Side chains at the interface of a minibinder and a bacterial prolyl isomerase

The target is a bacterial peptidyl-prolyl cis-trans isomerase, an enzyme that speeds rotation about the peptide bond preceding proline. Its binding site consists mostly of loops, with a few strand and helix residues, and mixes aromatic and aliphatic side chains with acidic and other polar ones.

Target sequence: MKTFVFAFLLVAFSACQNEPVVEIQTTLGNIQVELYSDKAPVTANNFLQLVEDSVYNNAEFYRTVRMNNQPHNQVKIEVIQGGLFADSLVDKIPTIPHETTQQTGIQHKNGVISMARNKPGSASSEFFICIGDQPALDYGGKRNPDGQGFAAFGKVIKGMDVVKQIQMQPDSGQYLVHPVKILNISRIK

Starting minibinder, 64 residues: MTLIERLQIVLKRAGLPGLENAEVLSAEEMSERDVLKSGKGTLYFLKVRTEAGEEDILLFEEPR

Folding the sequences together gives this model.
Amino acid sequence: MKTFVFAFLLVAFSACQNEPVVEIQTTLGNIQVELYSDKAPVTANNFLQLVEDSVYNNAEFYRTVRMNNQPHNQVKIEVIQGGLFADSLVDKIPTIPHETTQQTGIQHKNGVISMARNKPGSASSEFFICIGDQPALDYGGKRNPDGQGFAAFGKVIKGMDVVKQIQMQPDSGQYLVHPVKILNISRIK
Amino acid sequence: MTLIERLQIVLKRAGLPGLENAEVLSAEEMSERDVLKSGKGTLYFLKVRTEAGEEDILLFEEPR
Repeated sequence: MKTFVFAFLLVAFSACQNEPVVEIQTTLGNIQVELYSDKAPVTANNFLQLVEDSVYNNAEFYRTVRMNNQPHNQVKIEVIQGGLFADSLVDKIPTIPHETTQQTGIQHKNGVISMARNKPGSASSEFFICIGDQPALDYGGKRNPDGQGFAAFGKVIKGMDVVKQIQMQPDSGQYLVHPVKILNISRIK
Repeated sequence: MTLIERLQIVLKRAGLPGLENAEVLSAEEMSERDVLKSGKGTLYFLKVRTEAGEEDILLFEEPR
């Protein structure tokens, strides 16, 4: 009868596995991102699968949002956005169910990576990285009128200087005049 | 006015570093996914000539 107590404790410790880490290699430098596969399993595992399938080879960061380039937005945010960009490529990627920040417990803090989307459930390949805390992107936040926020699924653990460098590249209407090429994204842990 | 001539004016007005004297060679209107829209403008993929040679850029045109 005492043997079952030790098995229970071993299971509890085995549930605390290391989160996957990916590296985004760009022409401006590298960014390392820890994925919260336990907290946001649908979103994090979708991103990891796309990474493992080499979907992001020759992808790009193509949008920058700064305090000084949002004249038509009442609720201001700061992000860089990347992915496949072209509709012909994005349309080939299956969409995923929306995982709210209320469901996952992941808030849009500085360096958090999250899914770009139109309506809830339309996210697939396009993602963004927060510069500074972005509470307007959380569940109940006012950036989107649907109140559902965006699906946060990880955080930058190295290369926030590269993220900020991408944010400061010249833009036209939030689009990077010269998109920053993503050479690849690869799993490193 | 042709599309190229209009976009030449838009590009010059944008005041983009290194593109002040760029010549627009061709333009393609980009089909935007709703999630990418930043407003009611139009996004173009341009080929331009600069002193450094030919390059491709994105240019956003506000509504007229």

All structures and binding outcomes here come from a structure prediction model, and none has been measured. Each trial makes one or more substitutions in the incumbent, the best binder so far, and is judged against it.

What happens with E62→D, which shortens a binder loop residue that hydrogen-bonds to target H72? Predicted binding is essentially unchanged, and the incumbent stays. The aspartate only grazes H72, and binder V35 loses its contact with target N118, suggesting that neither interaction contributes much.

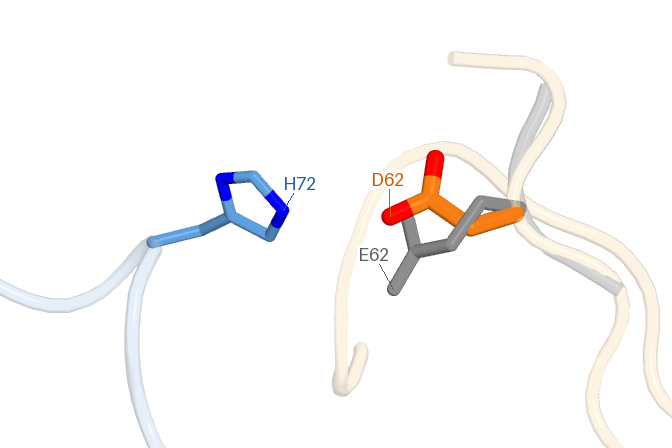
Binder E62→D beside target H72, with the old side chain gray, the new one orange and the target blue. In every panel, a dashed line is a polar contact in that particular model; only those that persist from model to model count as bonds in the text.

How does the design respond to D34→T, at a loop position that just brushes target N118? The substitution is computed to be unfavorable. The variant has no reliably modelled placement, so contacts offer no explanation, but removing the negative charge is apparently not enough to help.

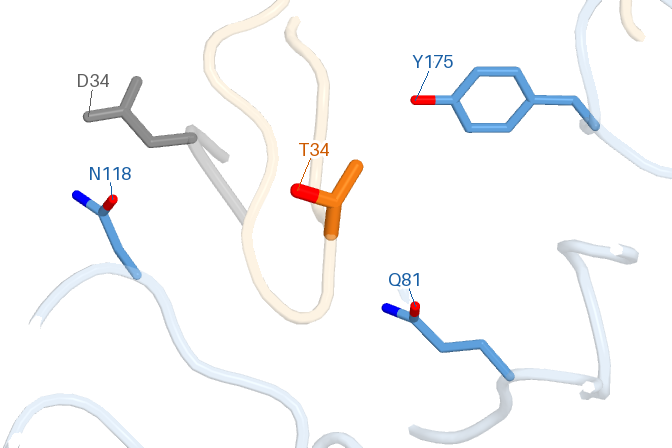
D34→T, laid onto the earlier pose, with target Q81, N118 and Y175.

Binder S31, in a loop, hydrogen-bonds to target D87, while binder L59, in strand 3, scarcely meets target S172, so what follows from S31→H/L59→H? The result is a predicted loss, and the bound arrangement becomes uncertain. Losing the serine's bond or the leucine's hydrophobic bulk could be responsible, but this trial cannot separate them.

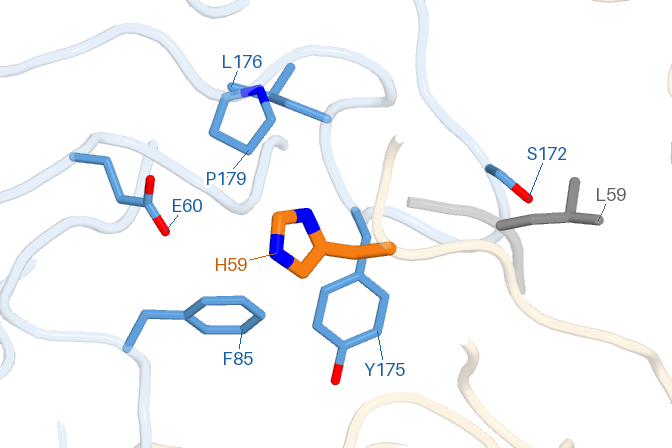
L59→H, laid onto the earlier pose, with target residues including F85, S172 and Y175.

What does L59→T do alone, given the leucine's marginal contact with target S172? It brings a predicted loss, with no dependable model of the complex. Threonine generally suits strands, but it is smaller and more polar than leucine, which may be supporting the binder's own fold.

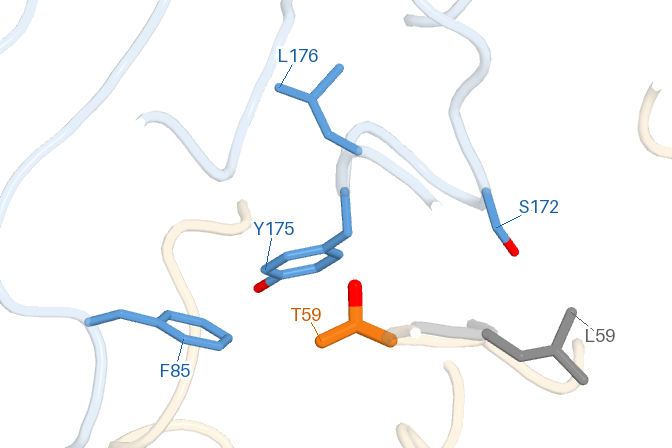
L59→T, laid onto the earlier pose, with target F85, S172, Y175 and L176.

What comes of L36→I/E62→T, where the binder's loop leucine grazes target Q81 and its glutamate hydrogen-bonds to target H72? The pair is computed to be unfavorable, and the binder cannot be placed with confidence. Since aspartate at position 62 gave up that bond harmlessly, the awkwardness of β-branched side chains in these loops is a possible cause, though neither substitution is isolated.

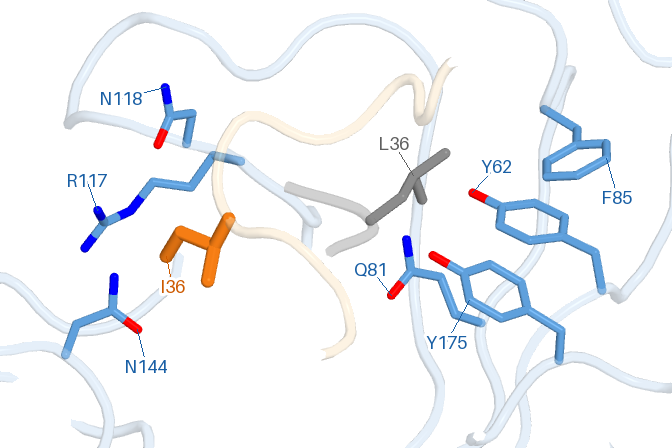
L36→I, laid onto the earlier pose, with target residues including Q81, R117 and N118.

How does L59→Q fare in place of the strand 3 leucine that lightly touches target S172? Here the outcome is a predicted loss, without a trustworthy bound structure. Histidine, threonine and glutamine have all appeared here in losing variants, which suggests a need for a hydrophobic residue despite the minimal target contact.

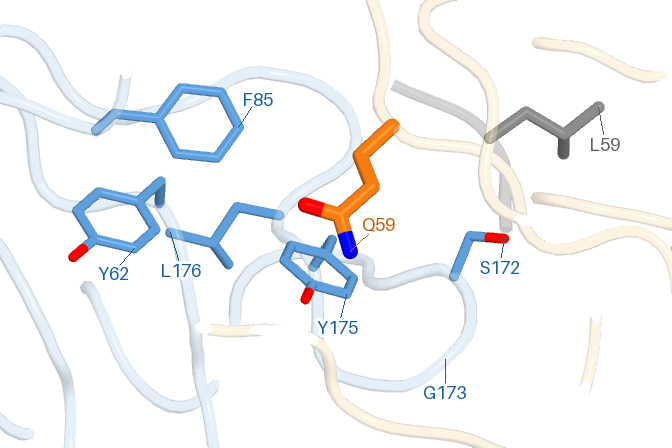
L59→Q, laid onto the earlier pose, with target residues including S172, G173 and Y175.

What is the effect of D34→H, which puts a ring at the loop position that skims target N118? It gives a large predicted gain, and this variant becomes the incumbent. Binder H34 lies against target D87 and V90 and hydrogen-bonds to target D91. Binder R33 adds packing with D87, while binder V35 trades target N118 for target Y62 and Y175. An aspartate would be repelled by this acidic helix, and threonine may be too short to engage it, whereas histidine plausibly supplies both reach and a hydrogen bond donor.

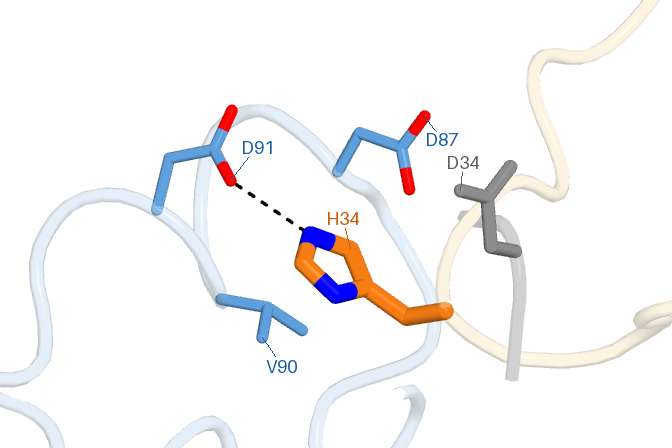
D34→H, with the old binder laid onto the new pose, beside target D87, V90 and D91.

Binder L36 now has no steady target contact, while binder F60, in strand 3, rests against target S172, G173 and Y175 and bonds to S172 through its backbone, so what does L36→P/F60→L do? It produces a large predicted loss and leaves the binding geometry unresolved. Proline may distort the loop, and leucine may cover the target less well than a flat ring; either or both could matter.

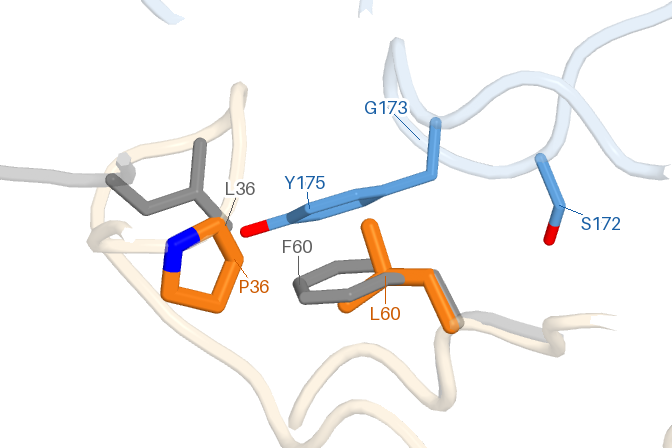
L36→P/F60→L, laid onto the earlier pose, with target S172, G173 and Y175.

What happens when L43→W enlarges the strand 2 residue that sits against target F85 and Y175? The substitution is computed to be strongly unfavorable. No convincing complex emerges, but a likely reading is that leucine already fills the space beside these rings and an indole cannot fit.

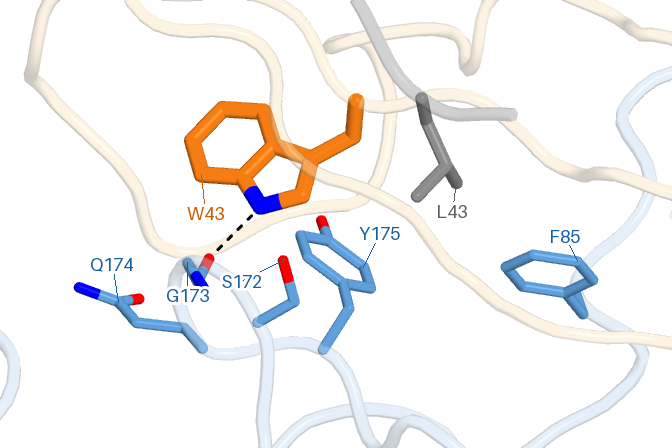
L43→W with target residues including F85, Q174 and Y175.

How is V35→I received, at a loop position nestled among target Y62, R63, F85 and Y175? The predicted loss is large. Isoleucine keeps Y62 and Y175 and reaches target Q81, but gives up R63 and F85. One extra carbon seems enough to shift the side chain out of a closely fitting seat.

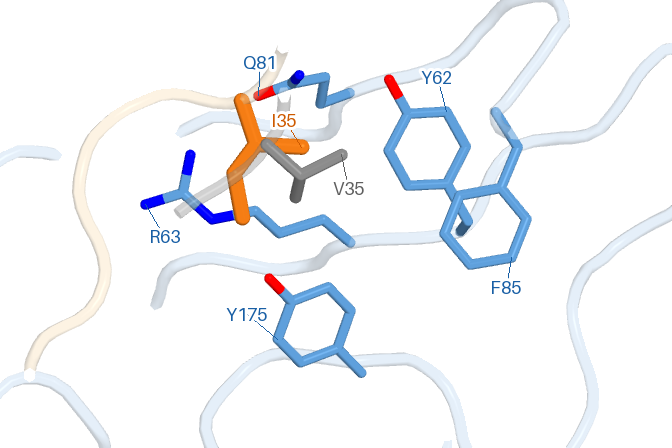
V35→I with target Y62, R63, Q81, F85 and Y175.

What about L19→D, at a loop residue in only glancing contact with target V177? It is computed to be highly unfavorable, and the model finds no firm placement. The leucine may hold the binder's loop against its core, where a carboxylate would be costly to bury.

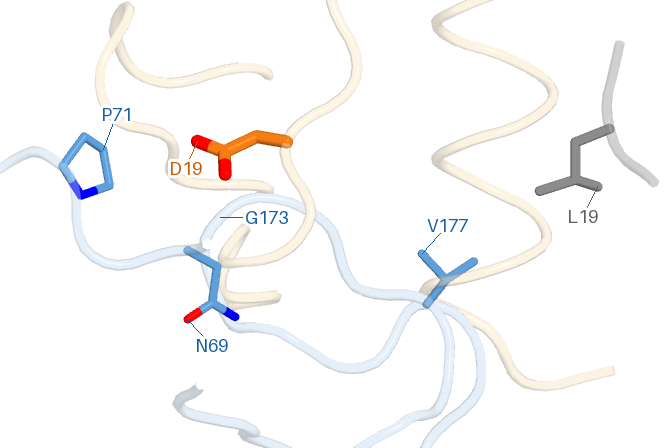
L19→D, laid onto the earlier pose, with target N69, P71, G173 and V177.

Binder I57, in strand 3, leans on target V177 and H178, so where does I57→A lead? It leads to a predicted loss. Alanine hardly reaches V177, although binder L19 now meets H178. Farther away, binder H34 swaps packing for a hydrogen bond at target D87, gains target E126 and loses its bond to target D91, while binder V35 leaves target Y62. These adjustments apparently cannot replace the missing hydrophobic surface.

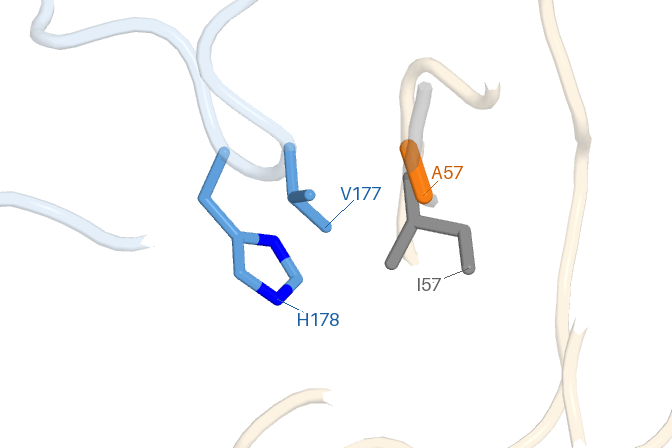
I57→A with target V177 and H178.

What results from G39→V/F45→R, at a loop position and a strand 2 position that both lack steady target contact? The pair is computed to be favorable and joins H34 in the new incumbent. Binder V39 meets target H72, and binder R45 forms a salt bridge with target E60. The backbone of binder E32 gains a bond to target D87, binder H34 moves from target D87 and D91 to target E126, and binder V35 loses target Y62. Recruiting two idle positions probably helps, but neither substitution can be credited alone.

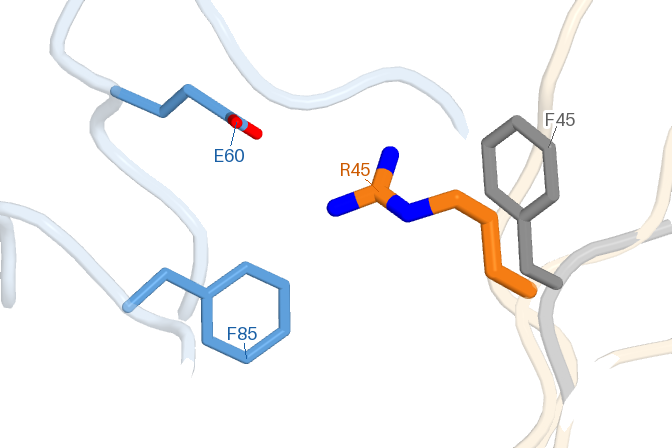
F45→R with target E60 and F85.

How does I57→H compare with the isoleucine lying against target V177 and H178? A large predicted loss follows. Histidine retains both contacts and adds a hydrogen bond to the V177 backbone, but binder E55 loses its bond to H178. Taken with the alanine result, this suggests that the position needs nonpolar bulk, for which a polar ring is a poor replacement.

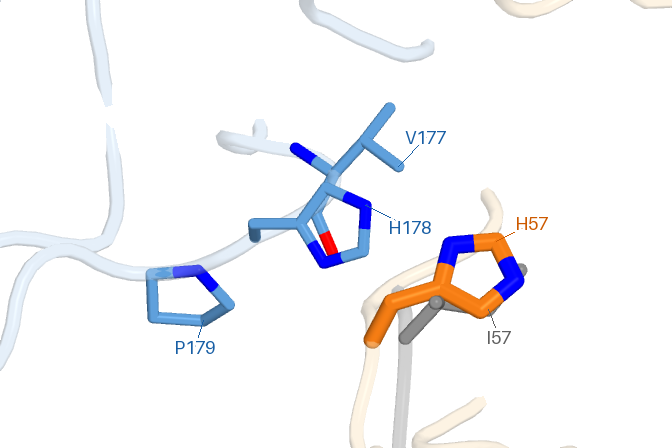
I57→H with target V177, H178 and P179.

What does L58→H do to the strand 3 residue that contacts target F85, Y175 and P179 and pairs backbone to backbone with target V177? It is computed to be unfavorable. Histidine keeps the pairing, F85 and P179, and bonds to the backbone of target L176, but loses Y175. The bond from binder E32 to target D87 and the salt bridge from binder R45 to target E60 also disappear. This hydrophobic patch seems to suit leucine better, even when a new hydrogen bond is available.

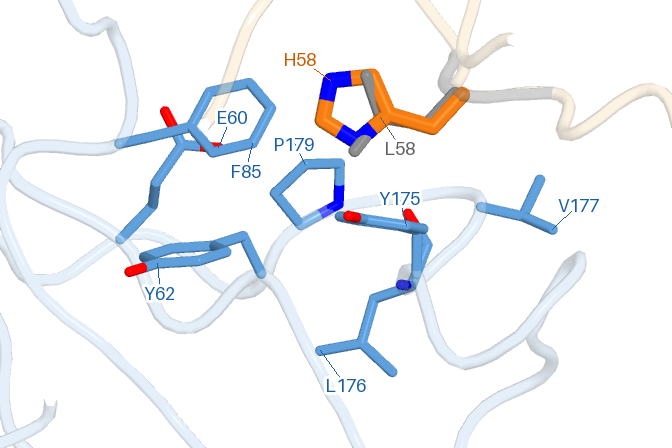
L58→H with target residues including F85, Y175, L176, V177 and P179.

Binder L19, in a loop, and binder D56, in strand 3, each skirt target V177 and H178, so how does L19→M/D56→L turn out? The pair gives a large predicted loss, with a complex too uncertain to interpret. The cause may lie within the binder's fold, and it cannot be assigned to either substitution.

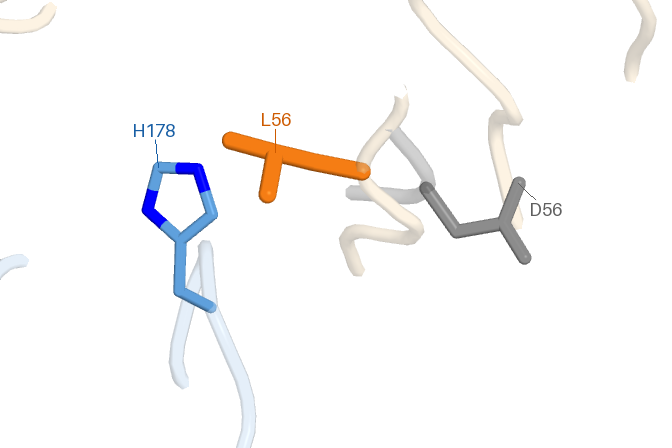
D56→L, laid onto the earlier pose, with target H178.

What follows from H34→M, now that this loop histidine lies against target R117 and E126 and bonds through its backbone to target Q81? There is a predicted gain, and the variant becomes the incumbent. Methionine keeps the same contacts, binder V35 regains target Y62, and binder K37 now both touches and hydrogen-bonds to target Y175. Like histidine, methionine reaches farther than aspartate or threonine, and its flexibility may let the neighboring loop residues settle better.

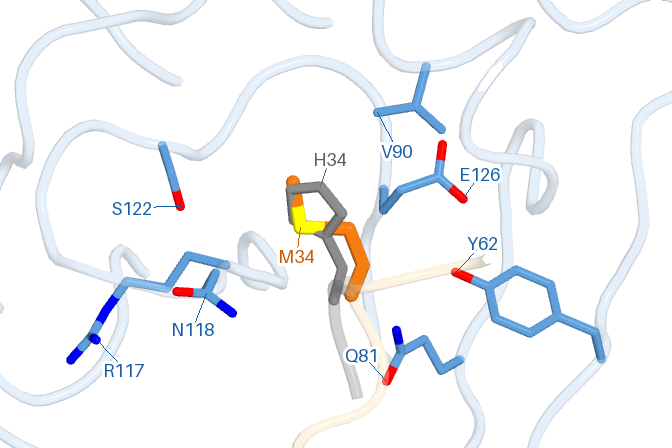
H34→M with target residues including Q81, R117 and E126.

The best design overall carries D34→M/G39→V/F45→R relative to the start, with a large predicted gain and a confidently modelled interface.

Its sequence: MTLIERLQIVLKRAGLPGLENAEVLSAEEMSERMVLKSVKGTLYRLKVRTEAGEEDILLFEEPR

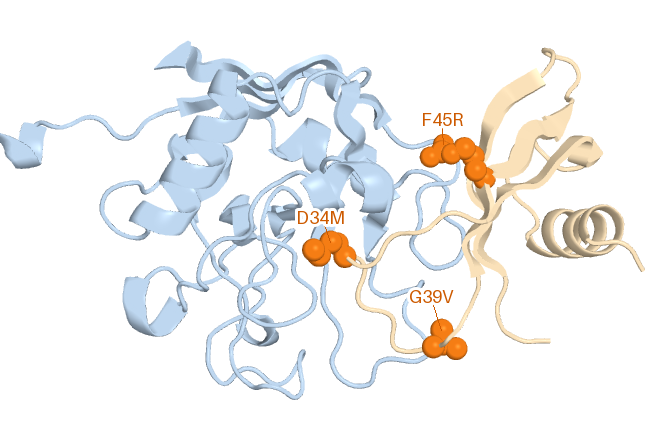
The whole final complex, with the target pale blue, the binder pale orange and the side chains that differ from the start as orange spheres.

The predictions favor a binder that covers target F85 and Y175 and the stretch from target V177 to P179 with well-fitted hydrophobic side chains. On the binder, that means leucine at 43 and 58, isoleucine at 57 and valine at 35, with F60 probably contributing too, although it was changed only in a pair. Backbone hydrogen bonds from binder L58 and F60 hold strand 3 against the target.

Around that center, the predictions favor a long, uncharged side chain at binder position 34, with methionine the best of those tried, and the combination of binder V39 near target H72 with binder R45 opposite target E60. Binder S31 and R33 supply polar partners for the target's acidic helix. The models disfavor extra bulk at binder positions 35 and 43, trimming at 57, and polar replacements at 57, 58 and 59. They also argue against aspartate at 19, which, like position 59, appears to matter despite scant contact with the target.